Mutating a minibinder against a Helicobacter pylori restriction endonuclease subunit S

The target was restriction endonuclease subunit S from Helicobacter pylori.

Target sequence: MHKIERLLHTLAPKGVEFRKLGEVCDFQKGKSITKKAVTFGKVPVISGGRQPAYYHNEANRSGETIAISSSGVYAGYVSYWDIPVFLADSFSVSPKQKTLMPKYLFHYLTTQQDAIHATKSTGGIPHVYSKHITKFFNPHPTPRNPTRDR

Starting binder sequence: MVEEYIKRLEKASEKSPEEFERVAEKVVMELKKKFKKGSENEREEIRKFLMLLHEIMSEMARRQ

Predicted complex (target, then binder):
């Protein structure tokens, strides 16, 4: 109850507050690509499914990437990639604060999977829009000075 | 529920950074399994803890 609790007080001195995801994360849409436009390569194309739709020779994301599929039966599916990827019918979610690790943000977002799926449009092909995810209220630490050299 | 995990992380933090990271990964996997079976109250507690763990792991990674 000591070291971890003291660390929690240091990293989140005001405890946990509820913030909209749009205030603490960046959401960035992918780019449409047709099957004819794909040039075979090693880069996974992340679209509406739970697995890469194609493999392409170009990436539009190069770092740690959390992707949410935008359309289809699996719209809202949250995936994590630590290799270059091409986001197509999907959007990325990244923390605005560079000190926060996307890997653990991904683990948090998987606990929101049902809520994310619940934002799917009805009628026709299901869609999940980032604008509806940005409105989610999440517990979020508010660190001020995670490390000091003073 | 999360009290057990905090104790495991605290004990691991006393041993080494490598042990802490290893235990943290196990805790994440166990929490995700419990989340699937949990009540709404349990699920909310797990969400809060995973966000706090996110911050803890980010701080530990910076110290490497």
């Amino acid at each position: 109850m000591h070291k971890i609790e003291r660390l929690l007080h240091t990293l989140a001195p005001k405890g946990v507050e509820f913030r909209k995801l749009g205030e603490v994360c960046d959401f960035q849409k992918g780019k449409s690509i047709t099957k004819k436009a794909v040039t075979f390569g090693k880069v996974p194309v992340i679209s509406g499914g739970r697995q890469p739709a194609y493999y392409h020779n170009e990436a539009n994301r190069s770092g740690e990437t959390i992707a949410i599929s935008s359309s289809g039966v699996y719209a809202g599916y949250v995936s994590y990639w630590d290799i270059p990827v091409f986001l197509a019918d999907s959007f990325s979610v990244s923390p605005k604060q560079k000190t926060l690790m996307p890997k653990y943000l991904f683990h948090y977002l998987t606990t929101q999977q049902d809520a994310i799926h619940a934002t799917k449009s009805t009628g026709g092909i299901p869609h999940v829009y980032s604008k509806h995810i940005t409105k989610f209220f999440n517990p979020h630490p508010t660190p001020r000075n995670p490390t000091r050299d003073r | 529920m999360v009290e057990e995990y905090i104790k495991r992380l605290e004990k691991a933090s006393e041993k080494s950074p490598e042990e802490f990271e290893r235990v943290a990964e196990k805790v994440v996997m166990e929490l995700k399994k419990k989340f699937k079976k949990g009540s709404e109250n349990e699920r909310e507690e797990i969400r809060k803890f995973l966000m706090l763990l996110h911050e803890i792991m980010s701080e530990m990674a910076r110290r490497q």

Every structure here, and every gain, loss or lack of change in binding, is a computational estimate rather than a measurement.

The first design put K48->H in helix 3 of the starting binder, which served as the template (the best design so far). The template had no reliable pose, so K48 had no assignable partners. The mutation was predicted to be binding-neutral. The pose remained uncertain, leaving no contacts to interpret, and the template stayed.

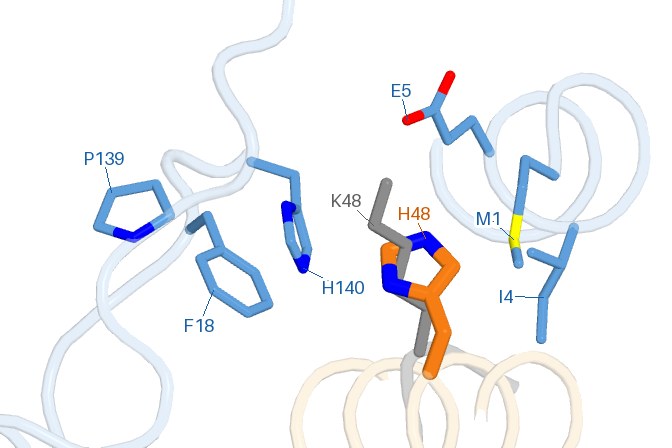
K48->H near target I4, F18 and P139, with the old side chain gray, the new one orange and target residues blue. Dashes in these pictures mark polar contacts in a single prediction; the text follows the consensus of the predictions, so the two can differ.

Next came A61->K, near the end of helix 3, where the alanine likewise had no known partner. Predicted binding stayed about the same. The lysine only grazed target M101, apparently too little to matter, and it was not kept.

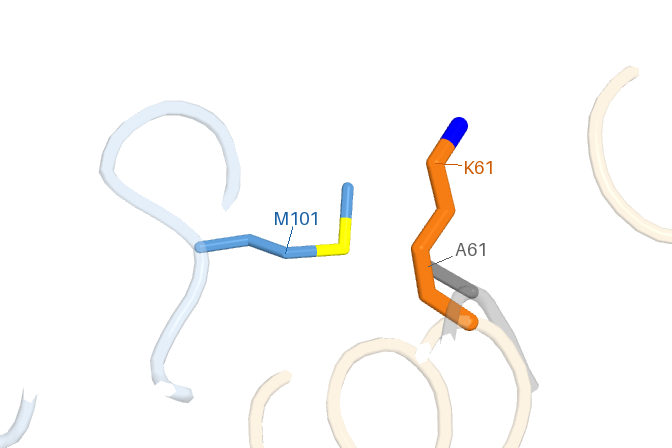
A61->K beside target M101.

E55->L + A61->K changed two helix 3 residues, still without a dependable pose to start from. This design ranked above the template as a predicted binder and replaced it. L55 lay against target P141, while K61 made no lasting contact. Since A61->K alone had been neutral, the leucine probably drove the gain, by offering a nonpolar surface in place of a charge.

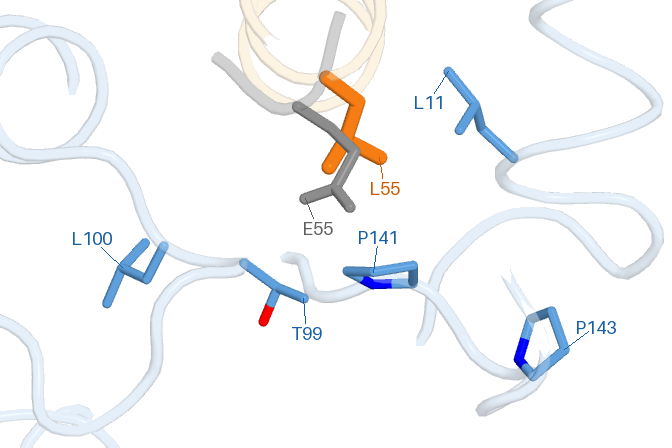
E55->L among target L11, T99, L100 and P141.

R47->K + M51->F followed, also in helix 3. R47 had touched target Y108 and P139, and M51 target Y104, P139, H140 and P141. Predicted affinity stood above the template's, and both mutations were carried forward. Each residue kept its partners, with K47 adding target F18 and F51 adding target V16 and L100. An aromatic ring plausibly filled this hydrophobic patch better, though neither mutation was tested alone.

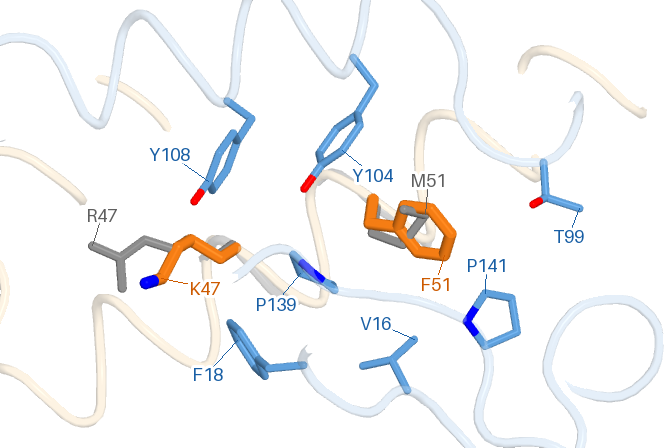
R47->K + M51->F with target V16, F18, Y104, Y108 and P139.

E10->V + K47->R reached into helix 1. E10 had packed against target H2, K3 and I4 and hydrogen-bonded to the backbone of target K3, I4 and E5, while K47 touched target F18, Y108 and P139. The pair strongly disfavored binding in the model and was dropped. V10 kept only target H2 and I4, and R47 only target Y108. A valine side chain cannot hydrogen-bond, which may explain part of the loss.

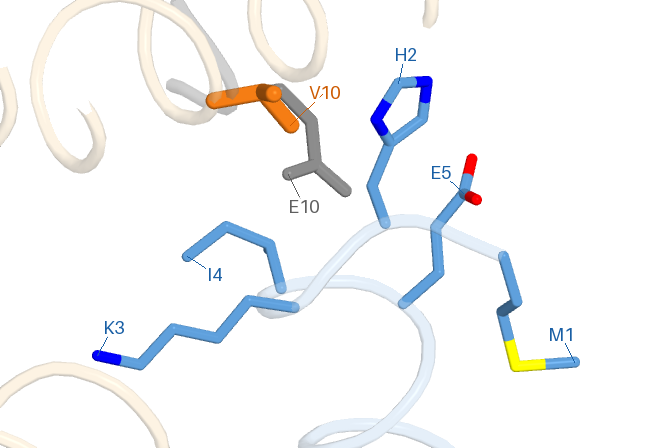
E10->V beside target H2, K3, I4 and E5.

L55->V + I56->Y altered neighbors in helix 3. On this template L55 contacted target L11 and T99, and I56 target I4, L7 and L8. Binding was predicted to weaken greatly, so the template stayed. V55 reached only target L11. Y56 kept the same partners, but binder F20 and M60 lost target I4 and L7, respectively. Tyrosine may have crowded that target helix, or valine may have been too short.

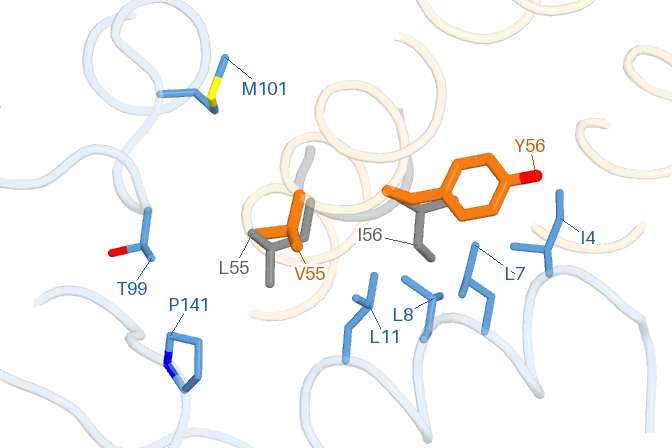
L55->V + I56->Y with target I4, L7, L8, L11 and T99.

In K47->Y + H54->A, the lysine had rested on target F18, Y108 and P139, and the helix 3 histidine on target K103 and Y104. The design ranked far below the template in predicted binding and was discarded. Y47 retained its partners and added a hydrogen bond to target Q112, A54 touched only target Y104, and binder K32 lost target H107. These modest changes did not explain so large a drop.

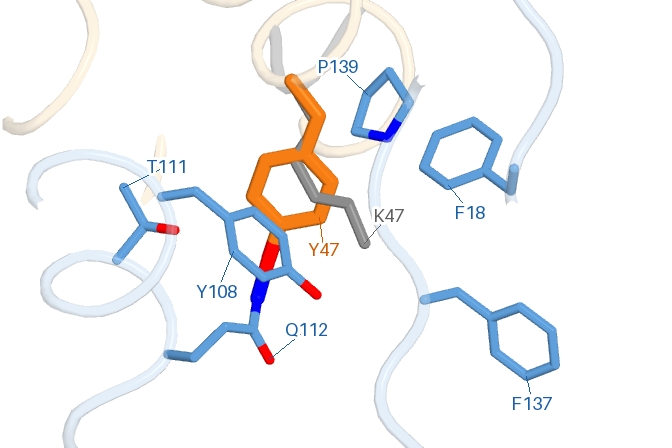
K47->Y with target F18, Y108, Q112 and P139.

E44->F + H54->T paired the same histidine with a glutamate early in helix 3 that touched target F18. Computed affinity fell below the template's, and neither mutation was kept. F44 found no additional partner. T54 contacted only target Y104, which binder M57 gained but binder L50 and F51 lost. The branched threonine may have disturbed packing there, although F44 could also have been responsible.

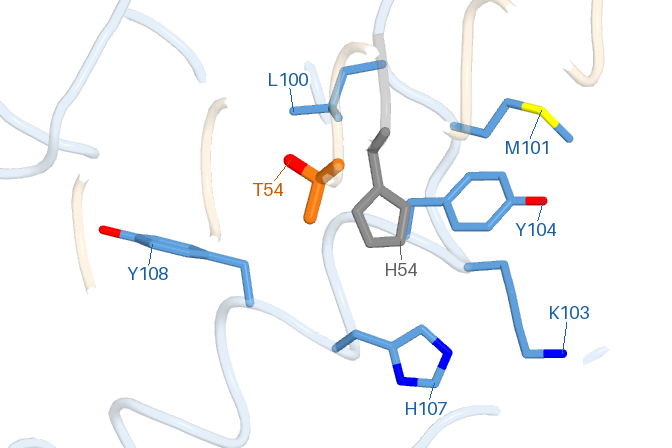
H54->T near target K103 and Y104.

H54->A was then tried alone, again removing the ring that lay against target K103 and Y104. It was predicted to favor binding and became the template. A54 packed against target L100 and Y104, and its backbone hydrogen-bonded to that of target M101. In binder helix 2, A24 and V28 reached target Y104 and E25 formed a salt bridge with target K103, while binder E44 and K47 left target F18. The small side chain probably let the binder settle closer. This also pointed to Y47 as the problem in the earlier pairing.

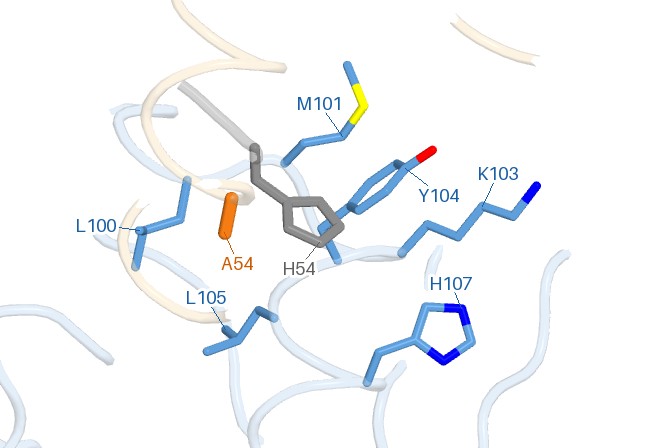
H54->A with target L100, M101, K103 and Y104.

L50->D + R62->W, both in helix 3, replaced a leucine lying on target Y108 and an arginine hydrogen-bonded to the backbone of target K98. Modelled binding weakened sharply, and the pair was rejected. D50 only brushed target Y108 and T111, and W62 scarcely reached target K98. Either could have hurt, since one put a charge at a nonpolar contact and the other gave up a hydrogen bond.

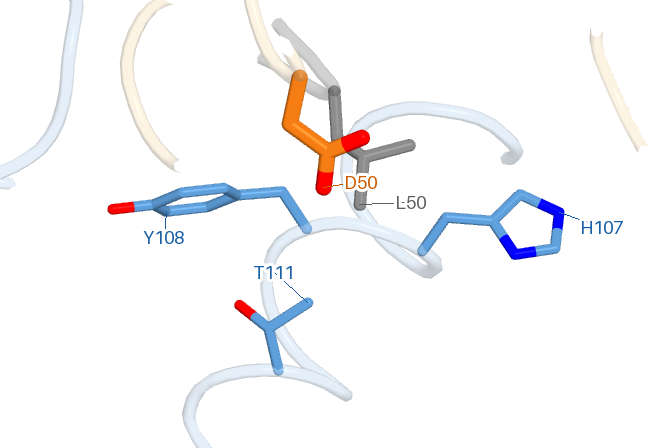
L50->D near target H107, Y108 and T111.

E21->S + F51->H combined a helix 2 glutamate that only skimmed target Y104 with the phenylalanine now packed against target L100 and Y108. The prediction placed it far below the template, which stayed. S21 made no stable contact. H51 touched target L100 and P139 and hydrogen-bonded to the latter's backbone, but lost target Y108, as did binder L50. The new bond probably could not compensate for a polar ring in hydrophobic surroundings, though S21's share was unknown.

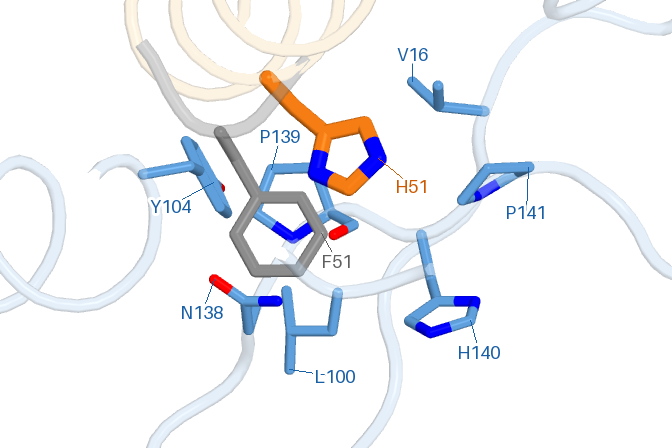
F51->H with target L100, Y104, N138 and P139.

K32->A + L55->E removed a helix 2 lysine that packed against and hydrogen-bonded to target H107, along with the leucine, now on target L100. Expected affinity stood far below the template's, and neither was adopted. A32 had no consistent partner, and E55 touched target V16 instead. Returning a charge to this nonpolar site was a likely cause, consistent with the earlier gain from leucine.

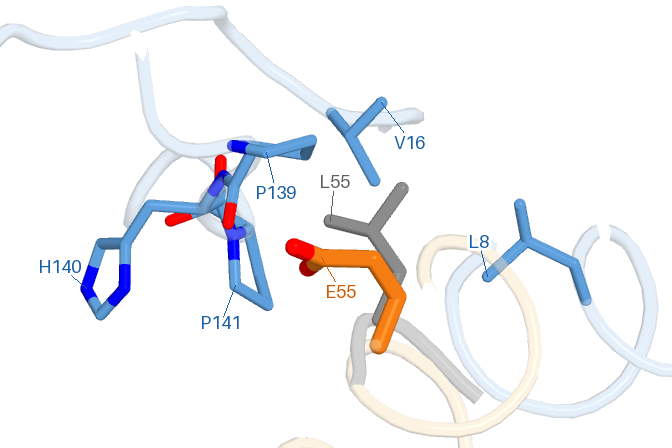
L55->E near target L8, V16 and P141, with the old binder superimposed on the new pose.

In E10->A + F51->L, the glutamate had been bonded to the backbone of target K3, I4 and E5, and the phenylalanine had met target L100 and Y108. The pair was predicted to disfavor binding and was set aside. A10 made only glancing contact with target I4. L51 kept both partners and added target N138 and P139, so the contacts pointed more toward the missing hydrogen bonds, without isolating them.

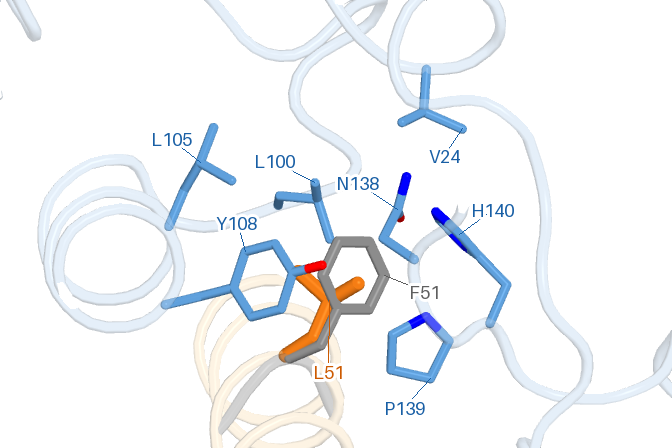
F51->L with target L100, Y108, N138 and P139.

V28->N changed a single helix 2 residue that had packed against target Y104 and H107. Binding was predicted to weaken, and the valine stayed. N28 hardly touched target H107. Binder E21 picked up bonds to target K103 and Y104, but the E25 salt bridge, A24's packing and K32's hydrogen bond all disappeared from the binder's contacts. Helix 2 seemed to need a nonpolar side chain against the two rings.

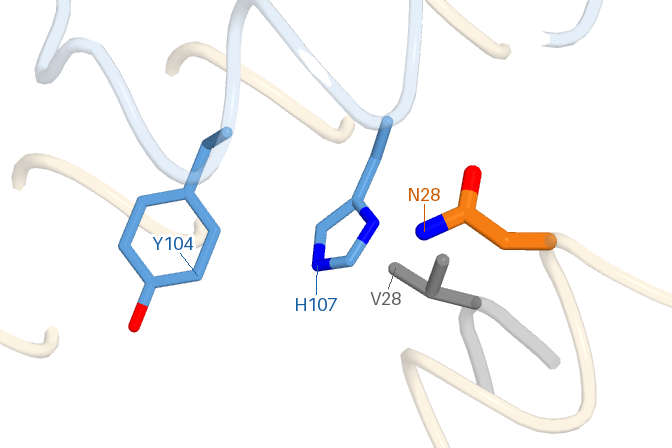
V28->N beside target Y104 and H107.

K47->R + K48->H replaced lysines that by now touched target Q112 (K47) and target V16 and F18 (K48). The design ranked above the template in predicted binding and took its place. R47 kept target Q112 and hydrogen-bonded to the backbone of target T111, while H48 packed against target F18 and P139. Binder F51 gained target L21 and binder L52 gained target P139, although binder E10 lost hydrogen bonds to target K3 and I4. Neither mutation had been part of a gain before, so the benefit may have depended on their pairing or on the pose that came with A54.

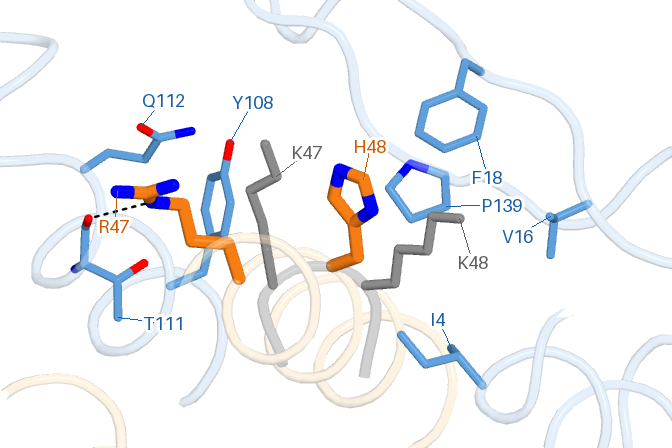
K47->R + K48->H with target F18, T111, Q112 and P139.

A54->G stripped the methyl group from the residue that packed against target L100 and Y104 and shared a backbone hydrogen bond with target M101. Predicted affinity fell far below the template's, so alanine was retained. G54 made only faint contacts, the hydrogen bond vanished, and binder A24, K32 and L50 lost packing too. The methyl probably filled a small space, and glycine may also have loosened the helix.

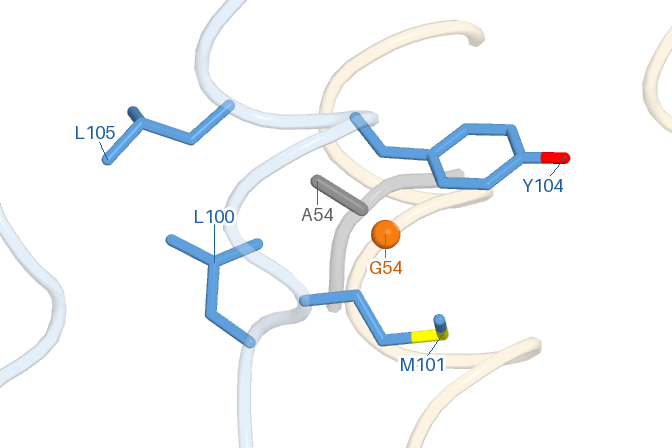
A54->G with target L100, M101 and Y104.

E25->Q + K32->T altered helix 2, where E25 formed the salt bridge with target K103 and K32 hydrogen-bonded to target H107 and T110. The pair was binding-neutral in the model, and the template was unchanged. Q25 merely grazed target Y104, and T32 had no persistent contact. These polar bonds apparently contributed little, which made L55->E the likelier cause of the earlier loss with K32->A.

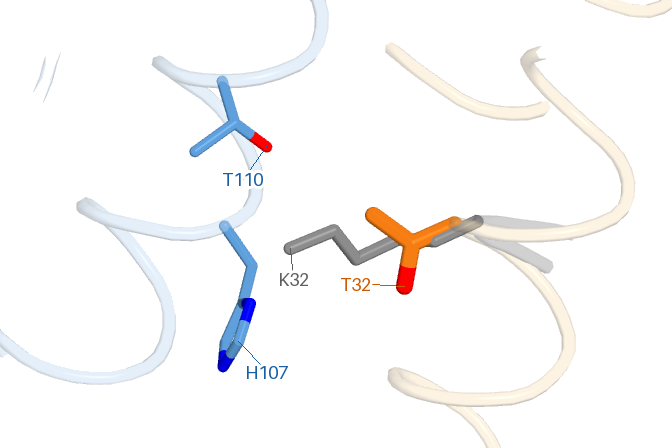
K32->T near target H107 and T110.

R47->Y + L55->E replaced the arginine that engaged target T111 and Q112 and the leucine that packed against target L100, H140 and P141. Binding was predicted to become much weaker, and the design was dropped. It had no reliable pose, so no new contacts could be read. Both Y47 and E55 had appeared in large losses before, and either might have been enough.

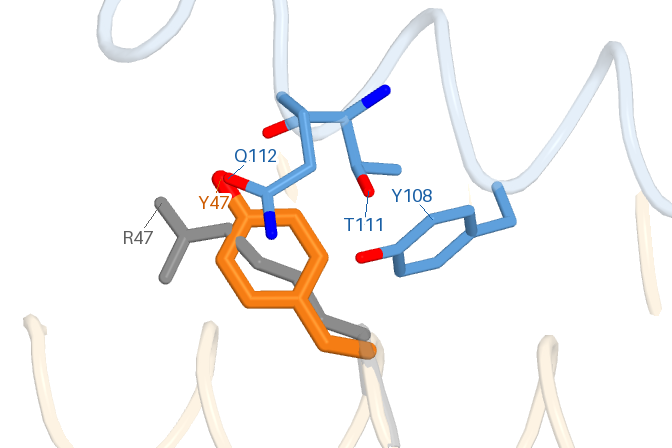
R47->Y near target Y108, T111 and Q112, with the variant superimposed on the earlier design's pose.

V28->L + L55->F enlarged the valine facing target Y104 and H107 and the leucine facing target L100, H140 and P141. This design ranked alongside the template as a predicted binder and did not replace it. L28 kept both partners, and F55 contacted target T99, L100 and P141. Both sites seemed to tolerate more nonpolar bulk, with no net benefit.

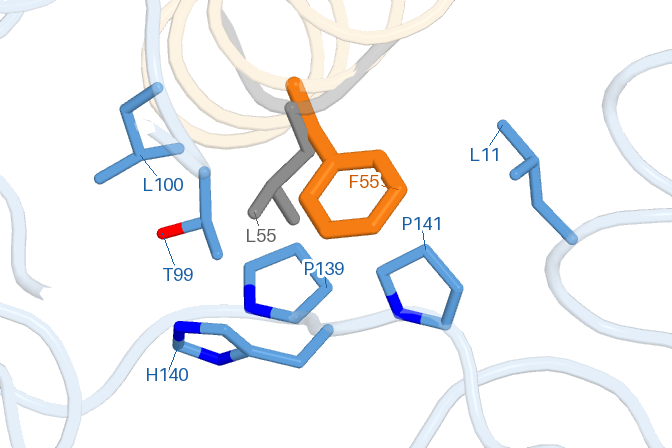
L55->F with target T99, L100, H140 and P141.

The best design overall was the one produced by K47->R + K48->H. It was predicted to bind far better than the start and had a confidently modelled interface. With position 47 back at arginine, its net mutations were K48->H + M51->F + H54->A + E55->L + A61->K.

Final binder sequence: MVEEYIKRLEKASEKSPEEFERVAEKVVMELKKKFKKGSENEREEIRHFLFLLALIMSEMKRRQ

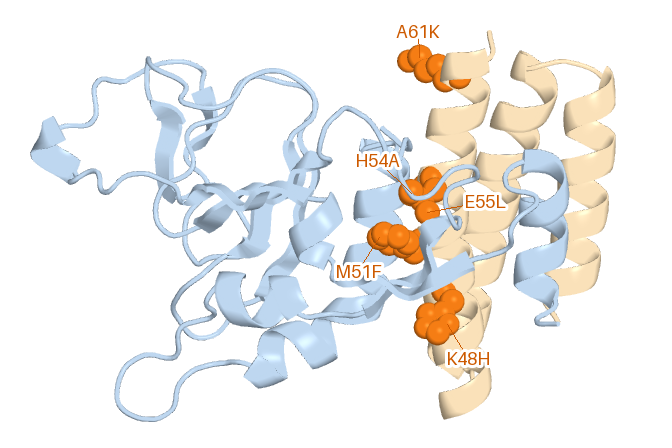
The final complex, with the target pale blue, the binder pale orange and side chains that differ from the start as orange spheres.

Overall, the predictions favored a largely nonpolar helix 3 lying against target L100, Y104, Y108 and P139 to P141. The clearest preference was for alanine at binder position 54, where both histidine and glycine did worse. Around it, the predictions favored binder F51, leucine or phenylalanine at 55, L50 against target Y108, and I56 against target L7, L8 and L11, though this evidence came from paired mutations. In helix 2, binder position 28 was best filled by valine or leucine against target Y104 and H107.

At the edges, the predictions favored binder R47 and H48 together, reaching target T111 and Q112 and target F18 and P139, respectively. Binder R62 bonded to the backbone of target K98 and looked worth keeping, as did binder E10 despite its shifting contacts, whereas the bonds from binder E25 and K32 appeared dispensable. The binder changes to avoid were glycine at 54 and asparagine at 28 and, less certainly, acidic residues at 50 or 55, histidine at 51, and tyrosine at 47 or 56.